Side-chain changes in a minibinder against a Ferrimonas DUF3718 protein

The target is a DUF3718 domain-containing protein from Ferrimonas.

Target sequence: MKFHLSLAVAAALVVNMAWAPQVQANDQLIANICQYVHDDNKSRLRKKLKESNVKVRNIYDGIRCNGETMIRSAMTNNANDVGVFLVKRLSAKSLQQPEFDGQTVLDWASANGHEGSEIVGAIRERIGG

Starting binder sequence: ETIPEAILDAIEEAMEDVENEIDMILEENGELSEAARRKLRRLRRRLRRLRRLRRRFRRIFFP

Here is the predicted structure of the unmutated complex.
């Protein structure tokens, strides 16, 4: 009798583990995106987004790479090809909005020593141009 | 990656950039301003030219 209750608990754990592969697949997508941002690998980033049928503007607010947005991570890593690519895939309105911590991307860039970056230049062109 | 493959990829990236810009304009709320309508016409012309270029390039280098 008691061993049958133990088997039922084990079966419930197995059911919960069956959902983990789907969560891992989404986590793997995010890990791949963040790695391509870190490596300035625009080609692989573009291919991954296309394969996954994912648009930057739809996922940008939900992705953090080491706690920062993809564009901030690109600035930190001097990833200019990816950074400029990401800027072109967001609206001027989105680029002007406060991000998750209340800072705009331009204010954050200035505060963190990135005001001279090619990525900031792309942001200013998209907002003002 | 061969030179023809790199050129095709560059054409396809340019098409993606134009498609994304069109989508963002169309996703804006309300009626399109005249400036937005002119931009949309320009982007649609550019996309048609890029599609023709890609087709011709593929026919020559990837028969």
């Amino acid at each position: 009798m008691k061993f049958h209750l133990s088997l039922a608990v084990a079966a419930a754990l197995v059911v919960n583990m069956a959902w983990a592969p789907q969560v891992q697949a989404n986590d793997q997508l995010i890990a791949n995106i963040c790695q391509y941002v870190h490596d300035d690998n625009k080609s692989r980033l573009r291919k991954k987004l296309k394969e996954s049928n994912v648009k930057v503007r739809n996922i940008y607010d939900g992705i953090r790479c080491n706690g920062e947005t993809m564009i901030r991570s690109a600035m930190t890593n001097n990833a200019n090809d990816v950074g400029v690519f990401l800027v072109k895939r967001l609206s001027a309105k989105s680029l002007q909005q406060p991000e998750f911590d209340g800072q705009t991307v331009l204010d954050w860039a200035s505060a963190n020593g990135h005001e001279g970056s090619e990525i900031v230049g792309a942001i200013r062109e998209r907002i003002g141009g | 990656e061969t030179i023809p493959e790199a050129i095709l990829d560059a054409i396809e990236e340019a098409m993606e950039d134009v498609e994304n810009e069109i989508d963002m304009i169309l996703e804006e709320n309300g009626e399109l301003s005249e400036a937005a309508r002119r931009k949309l016409r320009r982007l649609r012309r550019r996309l048609r030219r890029l599609r023709r270029l890609r087709r011709r390039f593929r026919r020559i280098f990837f028969p």

All structures and outcomes here are computed predictions rather than measurements, and real binding may differ.

The first mutant carries N20R. In the binder's first helix, N20 hydrogen-bonds to target R57 and the backbone of K88, and rests against R89. The predicted effect is negative. Arginine still lies against R89 but brings its positive charge near target K55, a likely source of repulsion. The starting design remains the parent, the best design so far.

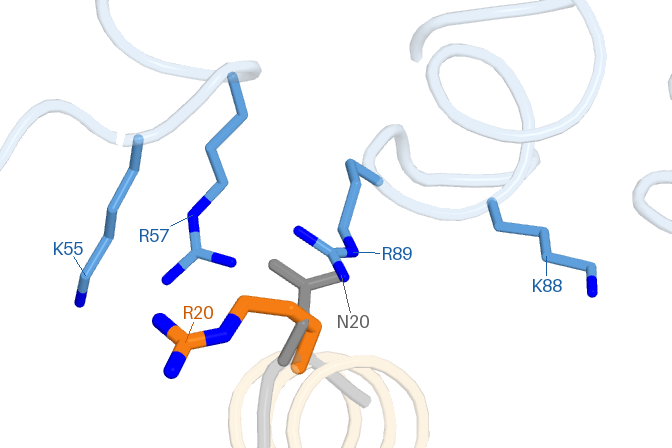
N20R, with the old side chain gray, the new one orange, and target K55, R57, K88 and R89 blue. Throughout, dashed lines are the polar contacts of just the one model drawn; a bond that most other predictions lack is treated as absent in the text.

D9G and E16K are made together. Binder D9 forms a salt bridge with target R46, and E16 with R46, K50 and R89. This mutant is far inferior by the score and cannot be placed reliably on the target. Removing one negative charge and reversing another probably spoils the match to this basic patch, though the two effects cannot be separated.

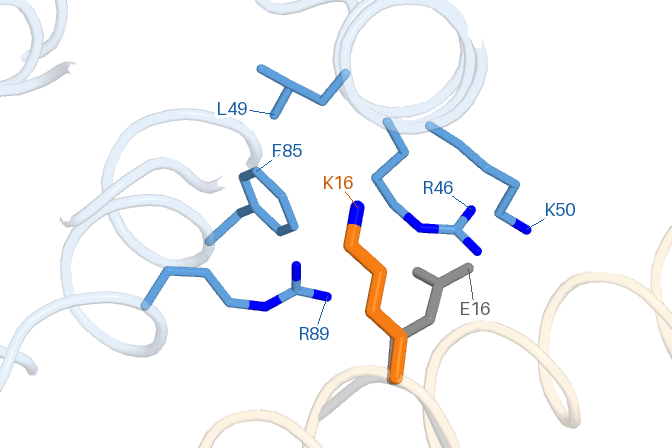
E16K laid onto the parent's pose, with target R46, K50, F85 and R89.

M24W replaces a methionine that lies against target R57 and S91. The mutant is predicted to bind worse. Tryptophan keeps those neighbours and also reaches target L90, so lost contacts are not the explanation. Its large, rigid ring may fit the site awkwardly.

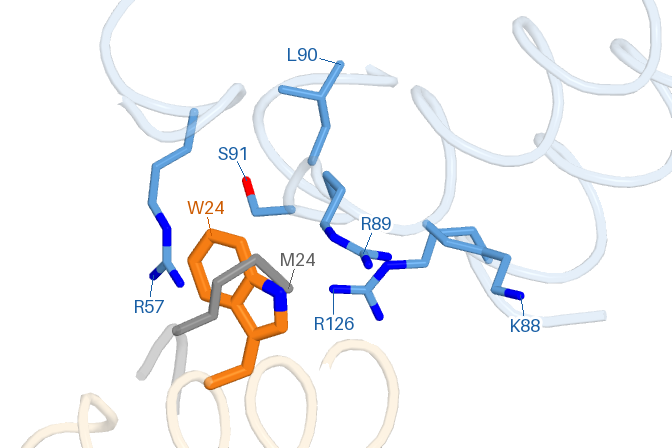
M24W with target R57, L90 and S91.

D17E and E27P alter acids that pair with target R89 and R57, respectively. The combination is predicted to be strongly deleterious, and no dependable binding mode emerges. Proline removes a charge and tends to break helices, making it the likelier cause, but the longer acid at position 17 may contribute.

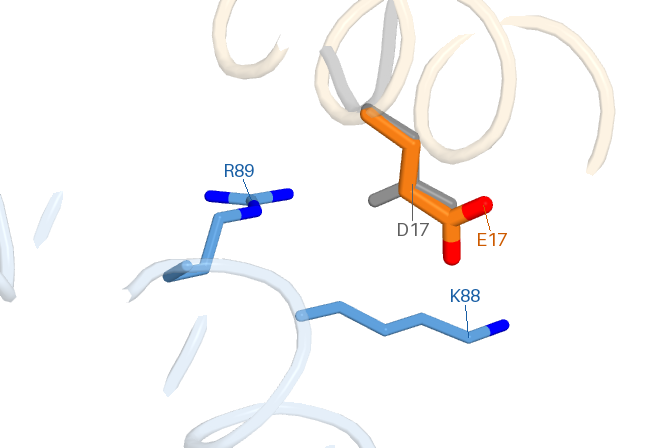
D17E laid onto the parent's pose, with target K88 and R89.

M24I puts a branched side chain in place of the methionine beside target R57 and S91. The mutant is predicted to bind better and becomes the parent. Isoleucine touches the same residues, so the contacts alone do not explain the gain. Being compact and less flexible, it may lose less freedom on settling against the hydrocarbon stem of R57.

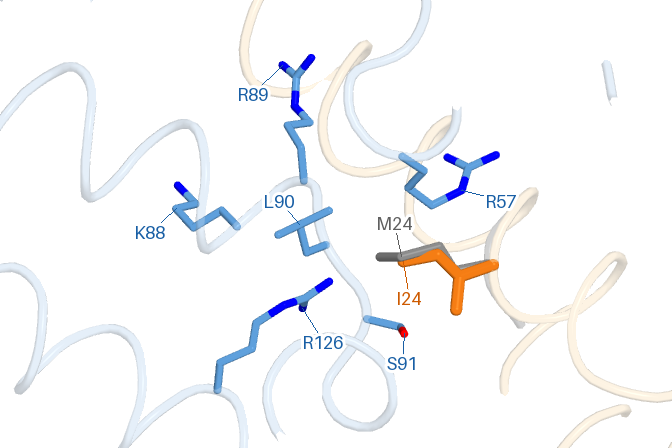
M24I with target R57, L90 and S91.

The next mutant combines E13K and N20E. Binder E13 lies against target K42 and R46 and forms a salt bridge with K42, while N20 in this parent hydrogen-bonds to target R57 and the backbones of K88 and R89. The predicted effect is strongly negative, leaving the binder's position uncertain. Lysine would face like charges, and glutamate cannot donate hydrogen bonds to backbone carbonyls as asparagine can. Either could be responsible.

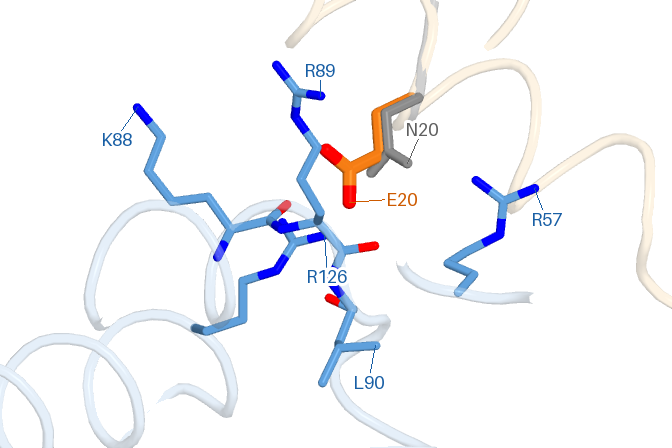
N20E laid onto the parent's pose, with target R57, K88 and R89.

E16W changes only the glutamate that bridges target R46, K50 and R89. By the score, the mutant is far inferior. No trustworthy complex is obtained, which suggests that a bulky, neutral ring cannot stand in for a carboxylate among these positive charges.

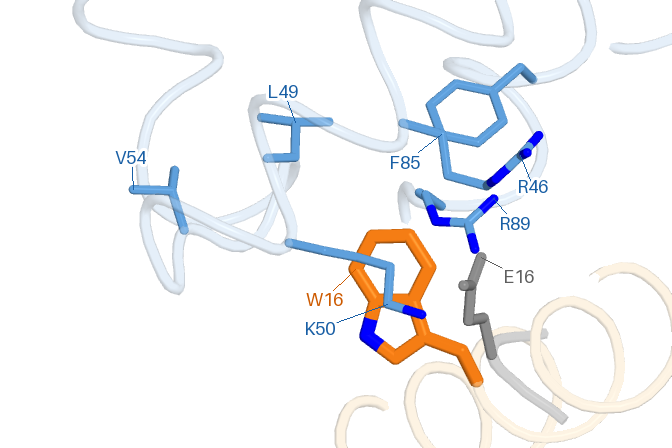
E16W with target R46, K50, F85 and R89.

E16Q replaces the same glutamate, this time alongside E27R at the acid paired with target R57. The mutant is predicted to bind much worse, and its placement is again unresolved. Glutamine keeps roughly the shape of glutamate without the charge, and arginine would confront R57. Poorer charge matching is the likely cause, although neither change is isolated.

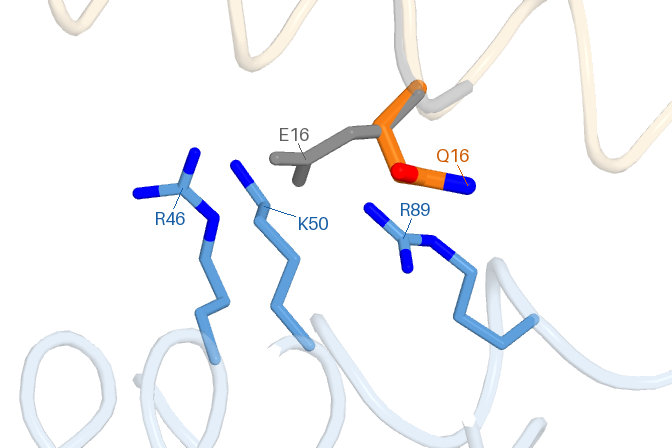
E16Q laid onto the parent's pose, with target R46, K50 and R89.

N20A trims the asparagine that hydrogen-bonds to target R57 and the backbones of K88 and R89. The change is predicted to be roughly neutral and is not kept. Alanine gives up those bonds but stays against R89. Elsewhere, binder I24 gains contact with target L90 and binder E27 settles against R57, while binder E16 loses its salt bridge to R89. The new packing may offset the losses, or the hydrogen bonds may be worth little.

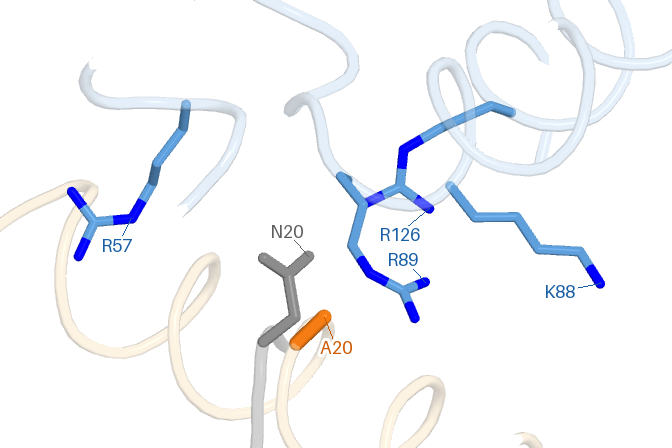
N20A with target R57, K88 and R89.

N20G removes that same hydrogen-bonding side chain altogether. Here the predicted effect is negative. The surrounding contacts shift much as with alanine, and binder I24 also meets target R89, but glycine itself only grazes R89. The comparison suggests that even a methyl group is useful here, for packing or for stabilizing the helix.

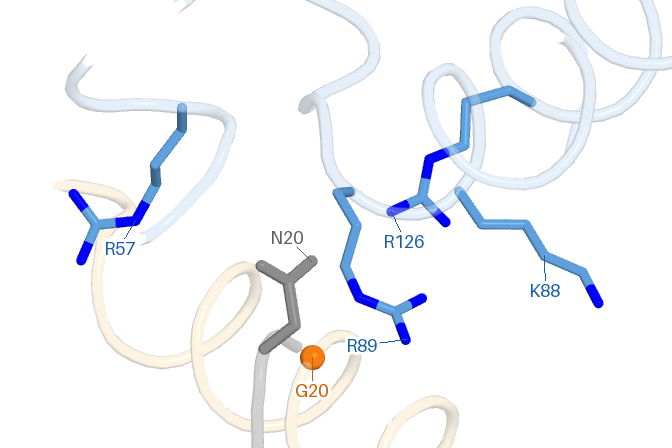
N20G with target R57, K88 and R89.

I24V and E27D shorten the isoleucine that touches target R57 and S91 and the glutamate that pairs with R57. Together they are predicted to be deleterious. Aspartate keeps the salt bridge, whereas valine retains S91 but no longer reaches R57. That lost packing is a plausible cause, though the shorter acid may also matter.

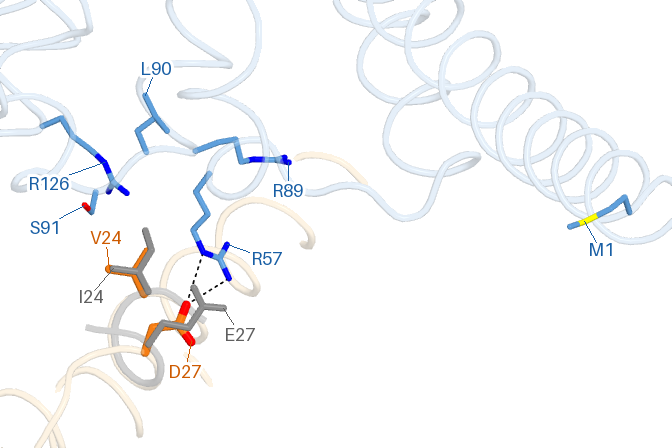
I24V and E27D with target R57, L90 and S91.

A10D, in the binder's first helix, comes with G30A in a loop. Neither original residue makes lasting contact with the target. The mutant is superior by the score, and both changes pass into the parent. The new residues make no lasting contact either, so any benefit is presumably indirect. Extra negative charge may suit the basic target surface, or alanine may stiffen the loop, but the credit cannot be assigned.

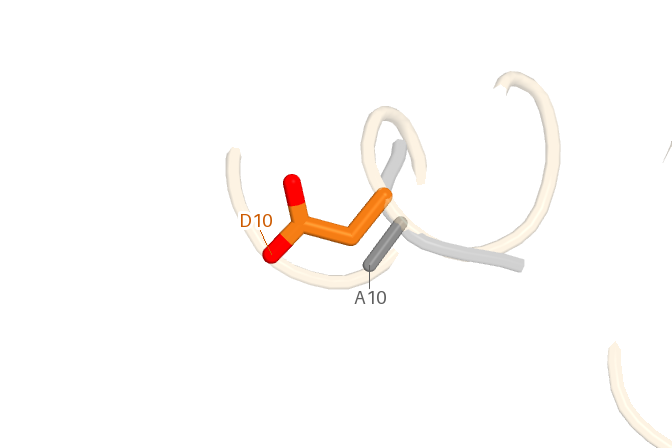
A10D, with no target residue close enough to be drawn.

R51Q alters an arginine in the binder's second helix that has no regular partner on the target. The predicted effect is negligible, and the parent is retained. Glutamine likewise finds no partner. Making the binder's net charge more negative is apparently not enough in itself, at least at this site.

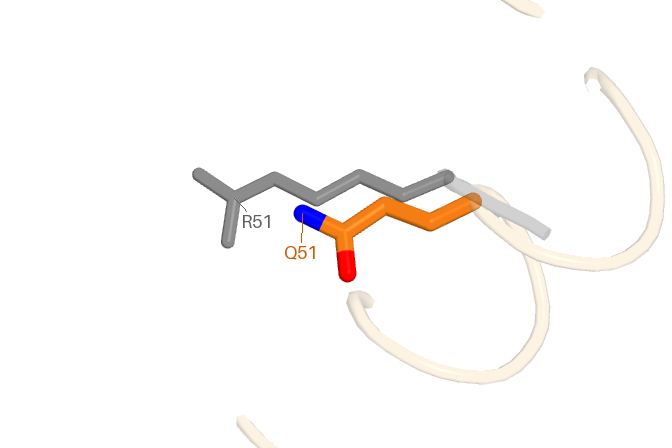
R51Q, with no target residue near enough to show.

K39R and F61Y also fall in the second helix, at residues that do not consistently touch the target. The mutant is predicted to bind about as well as the parent and is not carried forward. Both new residues stay out of the interface, which probably explains why these conservative changes matter little.

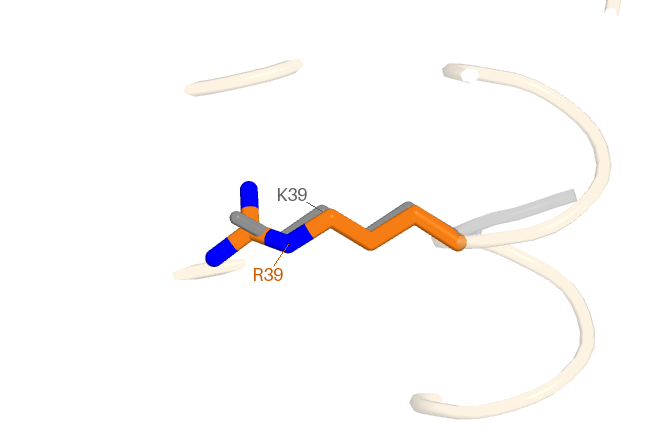
K39R, with no target residue within drawing range.

I24V is now paired with E27P, changing the isoleucine against target R57 and S91 and the acid bridged to R57. This is predicted to be highly deleterious. Valine only brushes target R126, and proline holds no stable contact. Hydrogen bonds from binder N20 to the target R89 backbone and from binder E28 to target S91 also disappear. Proline may distort this end of the helix, on top of the lost charge and any cost of valine.

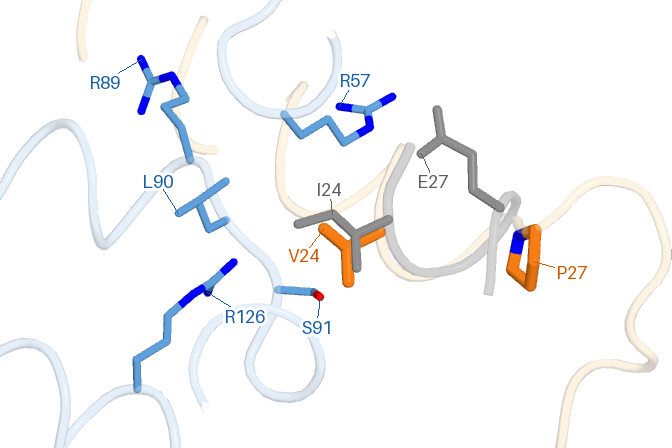
I24V and E27P with target R57, R89, S91 and R126.

I24M restores the starting methionine where isoleucine meets target R57 and S91. The mutant is far inferior to the parent by the score. Methionine touches both residues and target L90, yet binder N20 loses its hydrogen bond to the R89 backbone, and binder E28 its bond to S91. Isoleucine may therefore help by seating the helix so that neighbouring polar groups reach their partners.

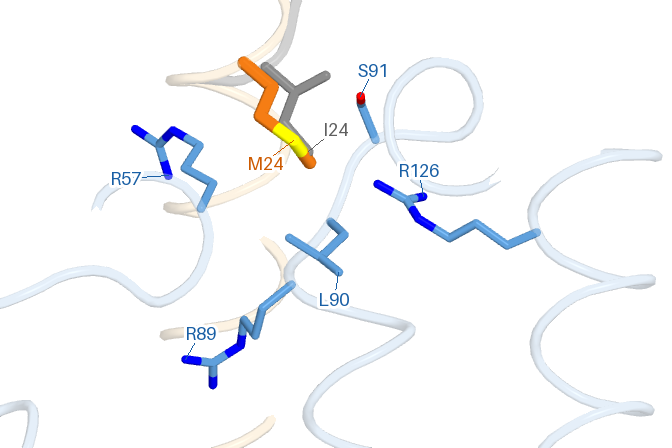
I24M with target R57, R89, L90 and S91.

The best design overall carries A10D, M24I and G30A. It is predicted to bind far better than the starting design, and its interface is modelled with confidence.

Final binder sequence: ETIPEAILDDIEEAMEDVENEIDIILEENAELSEAARRKLRRLRRRLRRLRRLRRRFRRIFFP

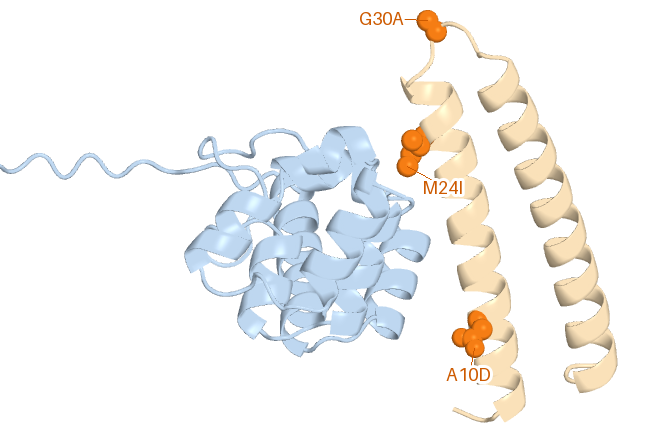
The final complex, with the target pale blue, the binder pale orange and the side chains that differ from the start as orange spheres.

For this target, the predictions favor an acidic helix laid across a basic surface. Binder D9 and E13 pair with target R46 and K42, respectively, and binder E16 with target R46, K50 and R89. Further along the binder, D17 meets target K88 and R89, E21 meets R126, D23 meets K55 and R57, and E27 meets R57, while E28 hydrogen-bonds to target S91. The case for an acid is strongest at position 16. At the other positions it rests on modelled contacts or combined changes.

Among these charges, the predictions favor isoleucine at position 24 over methionine or tryptophan, even though those can touch more of the target, and valine fares poorly in both combinations tried. Position 20 accepts asparagine or alanine, each resting against target R89, but is worse with arginine or glycine. Binder D10 and A30 are favored as a pair, while the changes tried in the second helix make little difference. The predictions argue against positive charges on the binding face, loss of the acid at position 16, and proline in the binding helix.